# Design review: a minibinder against a UPF0231 family protein

The target is a UPF0231 family protein from Neptunomonas concharum.

Target sequence: MGVEYEFTFDQYEQPLARFDMGSEAFSPWFTDECNTPLKAKQLLEVITQLEQKQRQAFTLIGTEYKLSINQQGAEVSALNLEDEFSDELPEGTNPYDAELQAGCGLEDFKEALTSWLAFLTNH

Starting binder sequence: NLAIVLKILDAADDARDLLADLLENGGKFDAAEVEAAYDKVFNIIFKLDEDDEEKLERQSIEIDAAIDEFNKAVKEFKEKRKQ

The two are predicted to dock like this:
Amino acid sequence: MGVEYEFTFDQYEQPLARFDMGSEAFSPWFTDECNTPLKAKQLLEVITQLEQKQRQAFTLIGTEYKLSINQQGAEVSALNLEDEFSDELPEGTNPYDAELQAGCGLEDFKEALTSWLAFLTNH
Amino acid sequence: NLAIVLKILDAADDARDLLADLLENGGKFDAAEVEAAYDKVFNIIFKLDEDDEEKLERQSIEIDAAIDEFNKAVKEFKEKRKQ
């Protein structure tokens, strides 16, 4: 059961990543933060190190999202999510909204990132 | 501007290559500190904005400091490996 996604273009002809329900937080991370071929290539190198067990983990703090990768998988979460676990959340608010956090296996993440790199280099 | 970006990417490529060589050849030694220092370099590069010259100048200073810290960590790792 893999991660489902589609790569397309927005109304301004800019690359847009769309991940299905359960993985939706990856959409803005790929679209806005891992948004050049260079960034994708460099992160794939880190994944190779994880796959070869040369390192245990890697953390990337972006503009709006944190990416955490280890030998088991990848997780993206909104940077303000930890502040939203405070008593400041209104009643009925769900801090684990699918748009705030997503995770998948390392192989699934690598496949998505590889496909994203190909999309970025061919558009 | 483009020259600053290329200089930063060159330094980052050198650091990545050095890390990869150390991990391949230092297998029994804990490289966590070297890896953390490299991750700091990577995090700066991941946020480069080639269209903002003032930000790029600030990031160039940050990456120079991060590269120095990385080189220090590499030196300390190699000293431990020699023991």

Every structure here is a prediction, and every binding outcome is computed from those modelled interfaces rather than measured.

## Trial 1: E24Q, D39L and F46Y

For E24Q, D39L and F46Y together, predicted binding is lower than for the starting design, which remains the baseline. In that design, binder D39 forms a salt bridge with target R55, binder F46 rests against target E33, C34, K39 and L60, and binder E24 grazes target Q54. The variant cannot be placed reliably on the target. Losing the charge pair or adding a hydroxyl to the ring could be responsible, but the swaps are not separated.

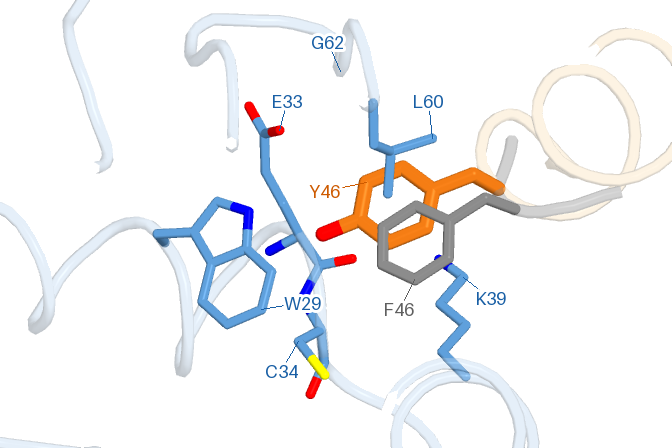
Binder swap F46Y, old side chain in gray and new in orange, with target residues including E33, C34, K39 and L60 in blue. Each close-up shows one of several predicted models, with close polar atoms joined by dashes; the text follows the consensus of the predictions, so the two can differ.

## Trial 2: E24Y, Y38W and D39E

Note on E24Y, Y38W and D39E: predicted binding goes down, and the baseline stays. Binder E24 and Y38 only brush target Q54 and R55, respectively, and both become bulkier, while D39E lengthens the salt-bridging acid. No dependable complex emerges, so contacts cannot show which swap does the harm.

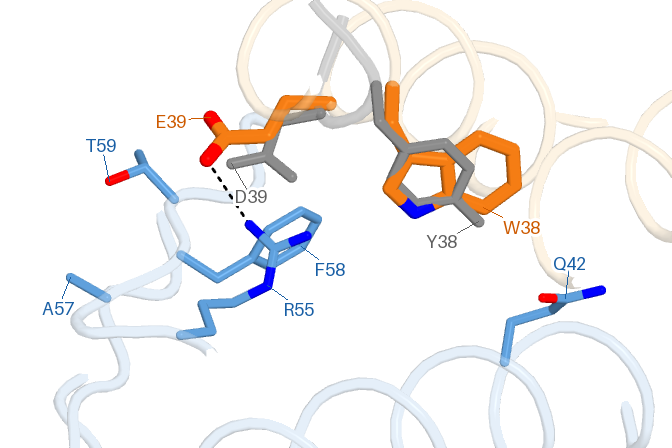
Binder swaps D39E and Y38W, with target Q42, R55, A57, F58 and T59.

## Trial 3: Y38L

Here's the takeaway for Y38L: modelled binding holds steady. Leucine, like the tyrosine it replaces on binder helix 2, makes only glancing contact with target R55. Elsewhere, gains and losses appear to cancel: binder R16 gains a hydrogen bond to target Q42, for example, while binder F42 loses its packing against target Q42 and L60. The swap is not kept.

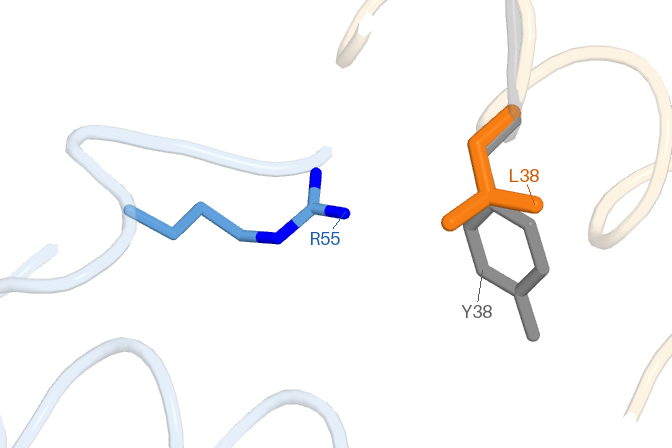
Binder swap Y38L, with target R55.

## Trial 4: L23E

Binding after L23E is predicted to be about the same. On binder helix 1, L23 lies against target Q49 and Q54, whereas glutamate keeps only the Q54 contact. These polar neighbours may explain why a charge is tolerated here. The baseline retains leucine.

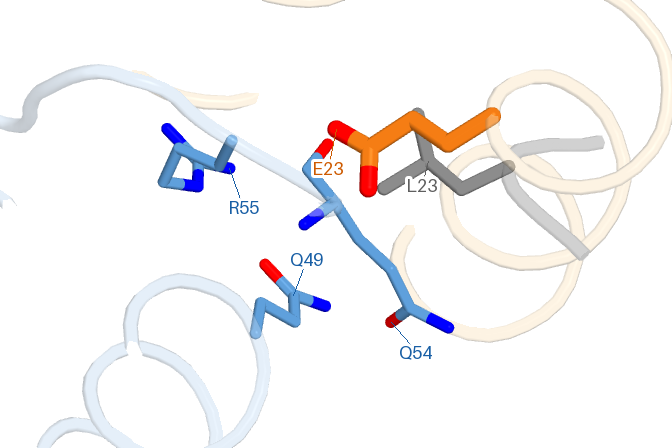
Binder swap L23E, with target Q49, Q54 and R55.

## Trial 5: Y38V

Engineered into the baseline, Y38V loosens predicted binding and is dropped. The variant has no trustworthy placement, which tyrosine's faint contact with target R55 does not explain. Since leucine is tolerated here, the cause may lie within the binder: valine is smaller and branches at its beta carbon, which suits a helix less well.

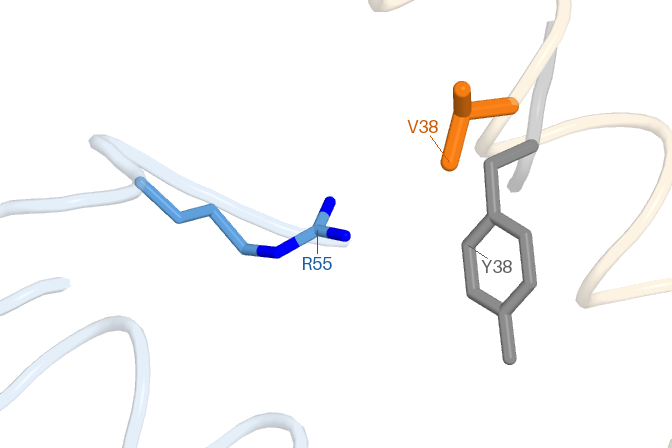
Binder swap Y38V, with target R55.

## Trial 6: D39E

For D39E alone, computed binding is steady, and the baseline keeps aspartate. Glutamate preserves the salt bridge to target R55 and the packing against target F58. It also reaches target T59, adding packing and a hydrogen bond to its backbone without evident benefit. Either acid seems to serve, which points to the other swaps, or the combination, for the loss in trial 2.

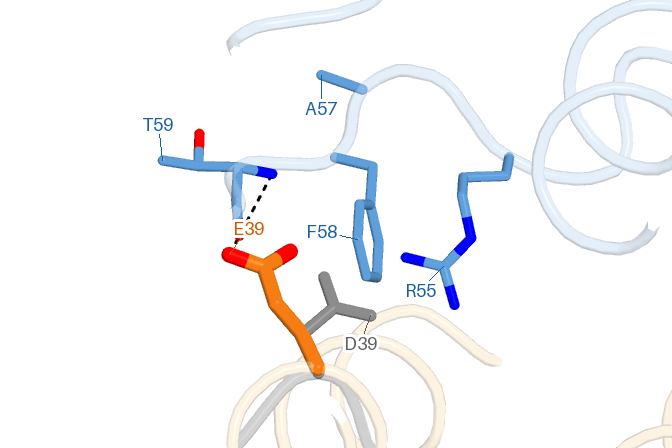
Binder swap D39E, with target R55, A57, F58 and T59.

## Trial 7: F46V

Note on F46V: predicted binding goes down, so phenylalanine stays. Its ring extends from binder helix 2 to target E33, C34, K39 and L60, while the valine variant yields no reliable complex. A short, branched side chain probably cannot span this patch.

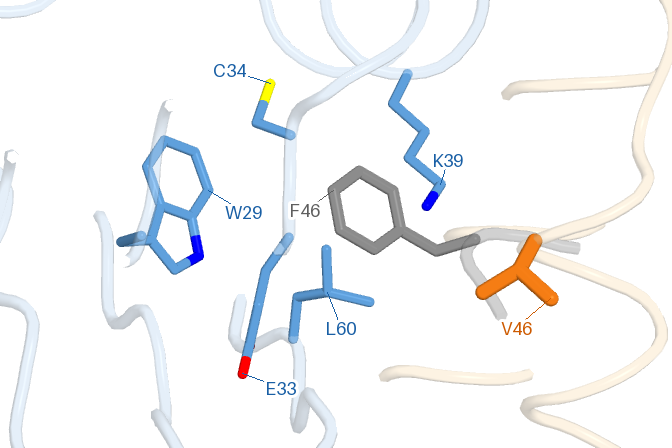
Binder swap F46V, with target W29, E33, C34, K39 and L60.

## Trial 8: Y38K and F46Y

Here's the takeaway for Y38K with F46Y: modelled binding deteriorates, and neither swap is kept. The binder's position on the target becomes uncertain. Lysine brings a positive charge near target R55, and tyrosine adds a hydroxyl where binder F46 meets the patch around target C34 and L60. F46Y also features in the loss in trial 1, making it suspect, though neither trial isolates it.

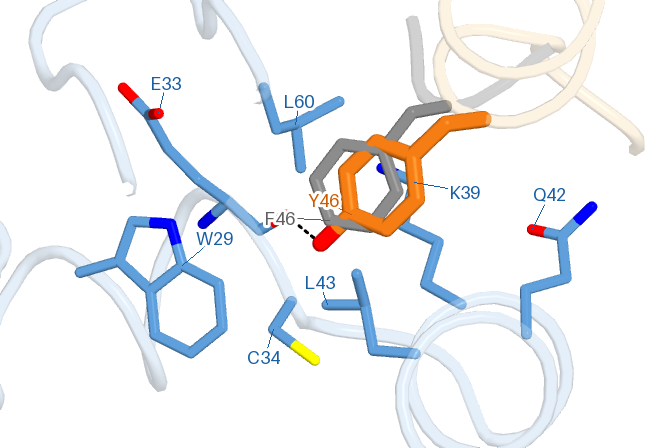
Binder swap F46Y, with target residues including W29, C34, K39, L43 and L60.

## Trial 9: E24L

Binding after E24L is expected to be about the same, leaving the baseline unchanged. Both side chains merely skim target Q54 from binder helix 1. The position seems too peripheral for the change from acidic to hydrophobic to matter.

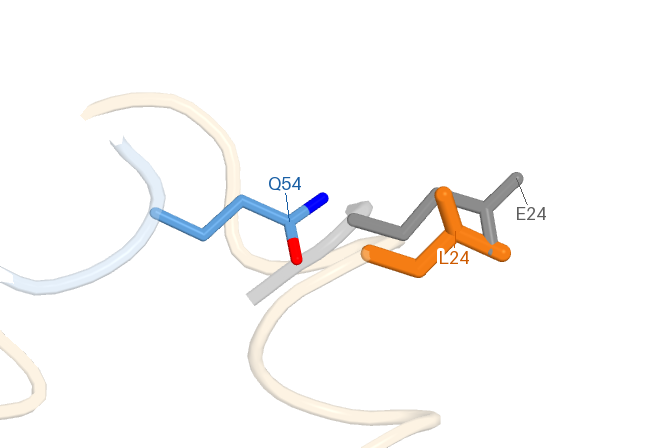
Binder swap E24L, with target Q54.

## Trial 10: L19H and K47N

Engineered into the baseline, L19H and K47N greatly tighten predicted binding, and both are carried forward. Binder K47 hardly reaches target I61, but N47 forms a hydrogen bond to its backbone. Binder position 19 trades a light touch on target R55 for one on target Q49.

Other contacts shift too. Binder E35 gains a salt bridge to target R55, and binder F46 exchanges target E33 for L43, while binder L9 and F42 leave target L38 and L60, respectively. A short amide pairing with the target's strand backbone is a plausible source of the gain, but neither swap can be credited alone.

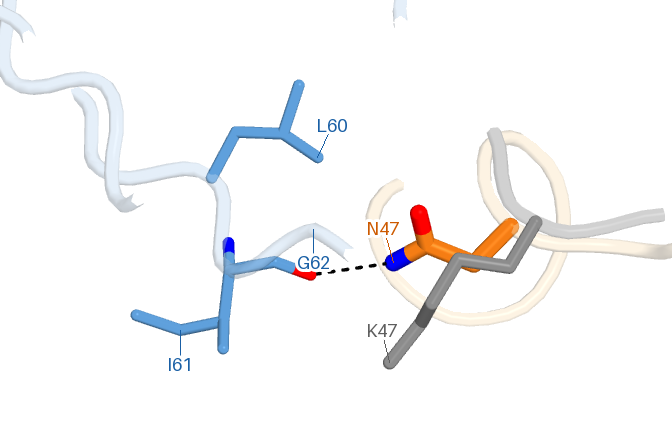
Binder swap K47N, with target L60, I61 and G62.

## Trial 11: L23P and N43Q

For L23P with N43Q, predicted binding is far lower, and both are discarded. Binder L23 leans on target Q49, whereas proline makes no lasting contact and, lacking a backbone NH, may distort helix 1. Binder Q43 retains asparagine's hydrogen bonds to the backbone of target T59 and I61. A new salt bridge from binder R16 to target E45 does not rescue the design.

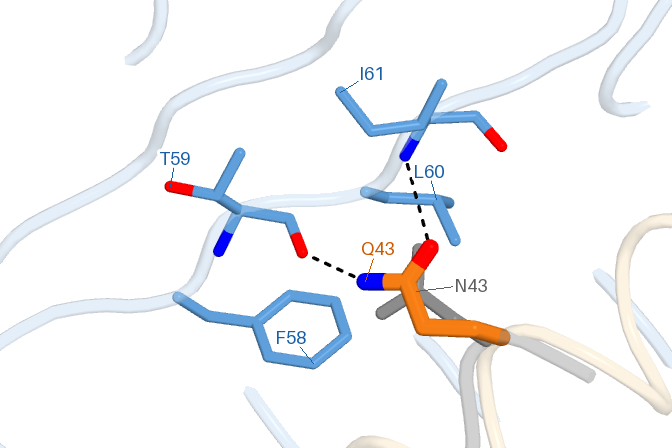
Binder swap N43Q, with target F58, T59, L60 and I61.

## Trial 12: N43Q

Note on N43Q alone: computed binding goes down, so asparagine stays. Both amides bond to the backbone of target T59 and I61 and sit against target L60, so the contacts do not explain the loss. Glutamine's extra methylene may make the same bonds costlier to hold. The steeper drop in trial 11 suggests that L23P adds damage of its own.

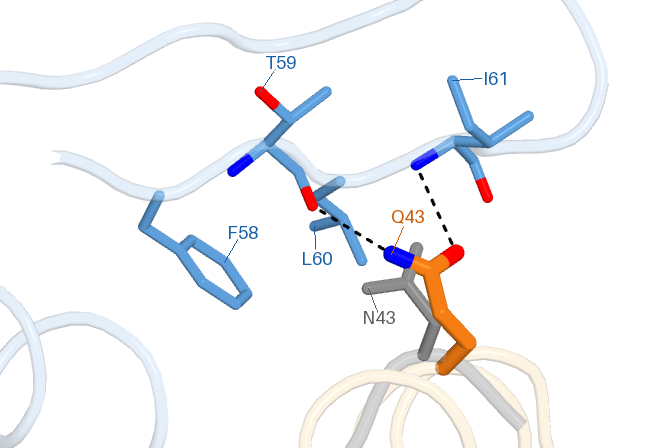
Binder swap N43Q, with target residues F58 through I61.

## Trial 13: N43H and F46P

Here's the takeaway for N43H with F46P: predicted binding deteriorates sharply, and the baseline stands. The swaps replace both the amide that bonds to target T59 and I61 and the ring that covers target K39, L43 and L60. Proline may also disturb binder helix 2. No credible complex results, and the blame cannot be divided.

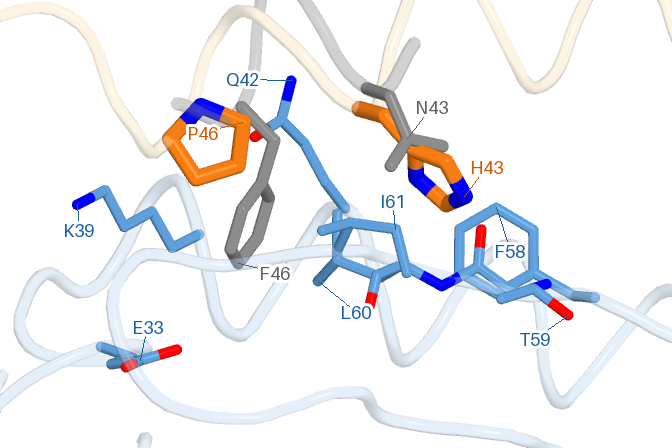
Binder swaps F46P and N43H laid onto the baseline's pose, with target residues including K39, T59, L60 and I61.

## Trial 14: F46M

Binding after F46M is predicted to be weaker, and the swap is dropped. Methionine keeps phenylalanine's contacts with target K39 and L60 but loses target L43. Hydrophobic character alone seems insufficient, and a broad, rigid ring probably fills this site better than a flexible chain.

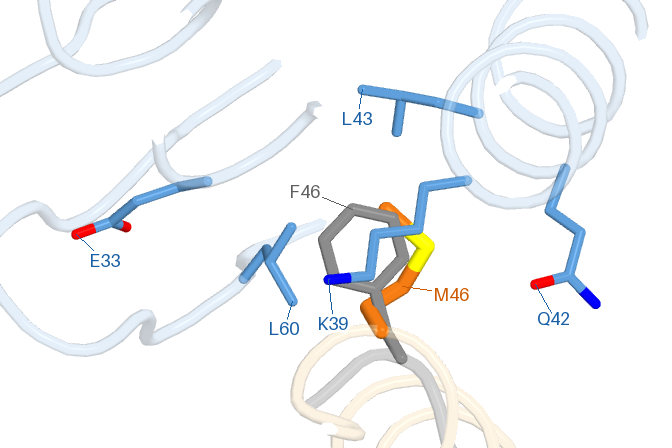
Binder swap F46M, with target E33, K39, Q42, L43 and L60.

## Trial 15: A20Q

Engineered into the baseline, A20Q roughly preserves modelled binding and is not adopted. Alanine on binder helix 1 has no consistent target contact, and glutamine only just reaches target Q49, apparently too lightly to help.

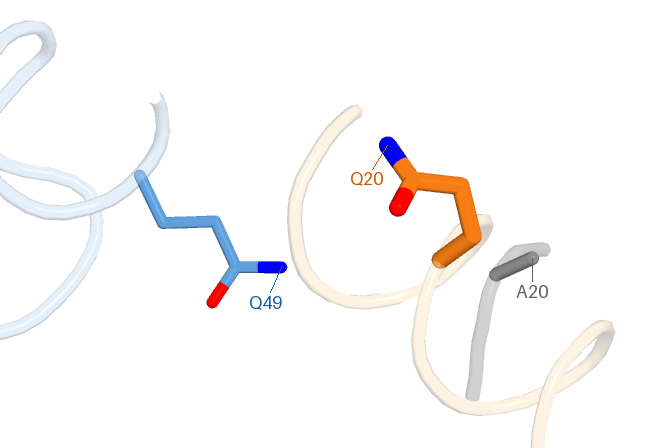
Binder swap A20Q, with target Q49.

## Trial 16: L23F and F29M

For L23F with F29M, predicted binding is lower, and neither is kept. Binder L23 fits against target Q49, while the larger F23 only grazes target Q54. Binder position 29 lies in a loop and has no regular target contact before or after. A poorer fit at 23 or an indirect effect of the loop swap could account for the loss.

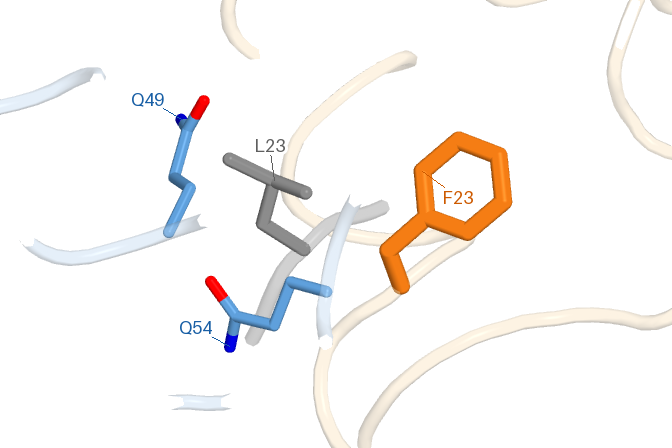
Binder swap L23F, with target Q49 and Q54.

## Trial 17: E35T

Note on E35T: predicted binding goes up by a large margin, making this the new baseline. The swap on binder helix 2 gives up a salt bridge with target R55, which threonine scarcely touches. Meanwhile, binder F42 regains target L60 and binder F46 regains target E33. One inference is that the bridge holds the helix in a less favorable position, and removing it lets the aromatic residues settle.

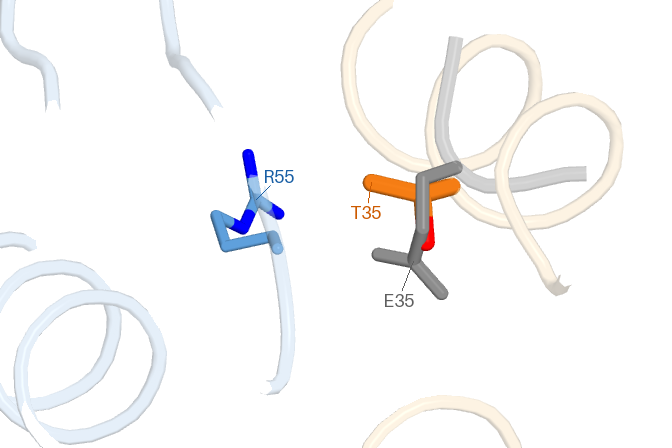
Binder swap E35T, with target R55.

## Trial 18: D17V, L22V and F46W

Here's the takeaway for D17V, L22V and F46W: predicted binding improves, and all three are kept. Binder W46 retains phenylalanine's packing against target E33, C34, K39 and L60, loses L43 and reaches W29. It adds a hydrogen bond to target E33, plausibly through its indole NH, and its backbone bonds to target K39.

Binder positions 17 and 22 on helix 1 make no persistent target contact in either design. Tryptophan is therefore the likeliest contributor, although the valines could act indirectly.

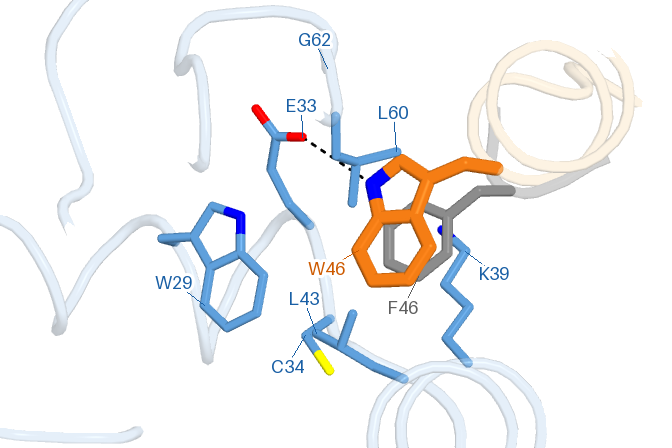
Binder swap F46W, with target residues including W29, E33, C34, K39 and L60.

## The resulting design

The best design overall comes from trial 18 and carries D17V, L19H, L22V, E35T, F46W and K47N. It is predicted to bind far better than the start, with a confidently modelled interface.

Final binder sequence: NLAIVLKILDAADDARVLHADVLENGGKFDAAEVTAAYDKVFNIIWNLDEDDEEKLERQSIEIDAAIDEFNKAVKEFKEKRKQ

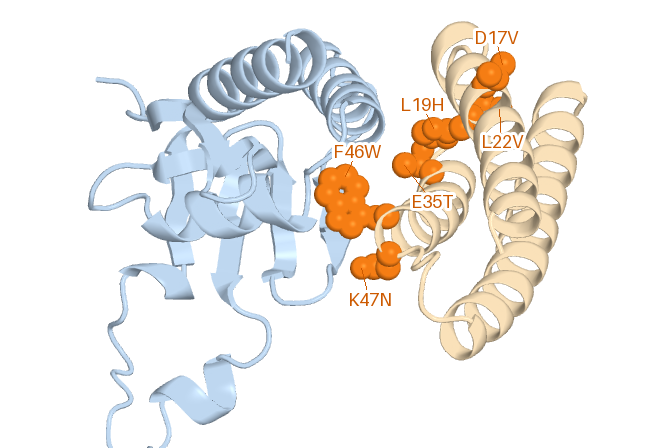
The whole final complex, with the target in pale blue, the binder in pale orange and side chains that differ from the start as orange spheres.

## What this target wants from a binder

The predictions favor an interface carried mainly by binder helix 2, with a pair of aromatic anchors. Binder F42, which no trial varies, lies against target Q42, L43, V46, F58 and L60. Binder position 46 does best with phenylalanine or tryptophan beside target C34, K39 and L60, and tryptophan also offers a hydrogen bond to target E33. Valine and methionine weaken predicted binding there, while tyrosine and proline appear only in losing combinations.

Along the target's strand, the models favor short amides: binder N43 bonds to the backbone of target T59 and I61, and binder N47 to that of I61. Even glutamine at 43 fares worse. Target R55 pairs well with either acid at binder position 39, but threonine is much preferred to another acid at 35, so an extra salt bridge need not help.

Helix 1 plays a supporting part, with binder R16 pairing with target E45 and binder L23 resting on target Q49 and Q54. Single swaps at binder positions 20, 23 and 24 make little predicted difference. The predictions do argue against proline at binder position 23 and valine at 38, probably because even residues at the edge of the interface must support the helices that hold the anchors in place.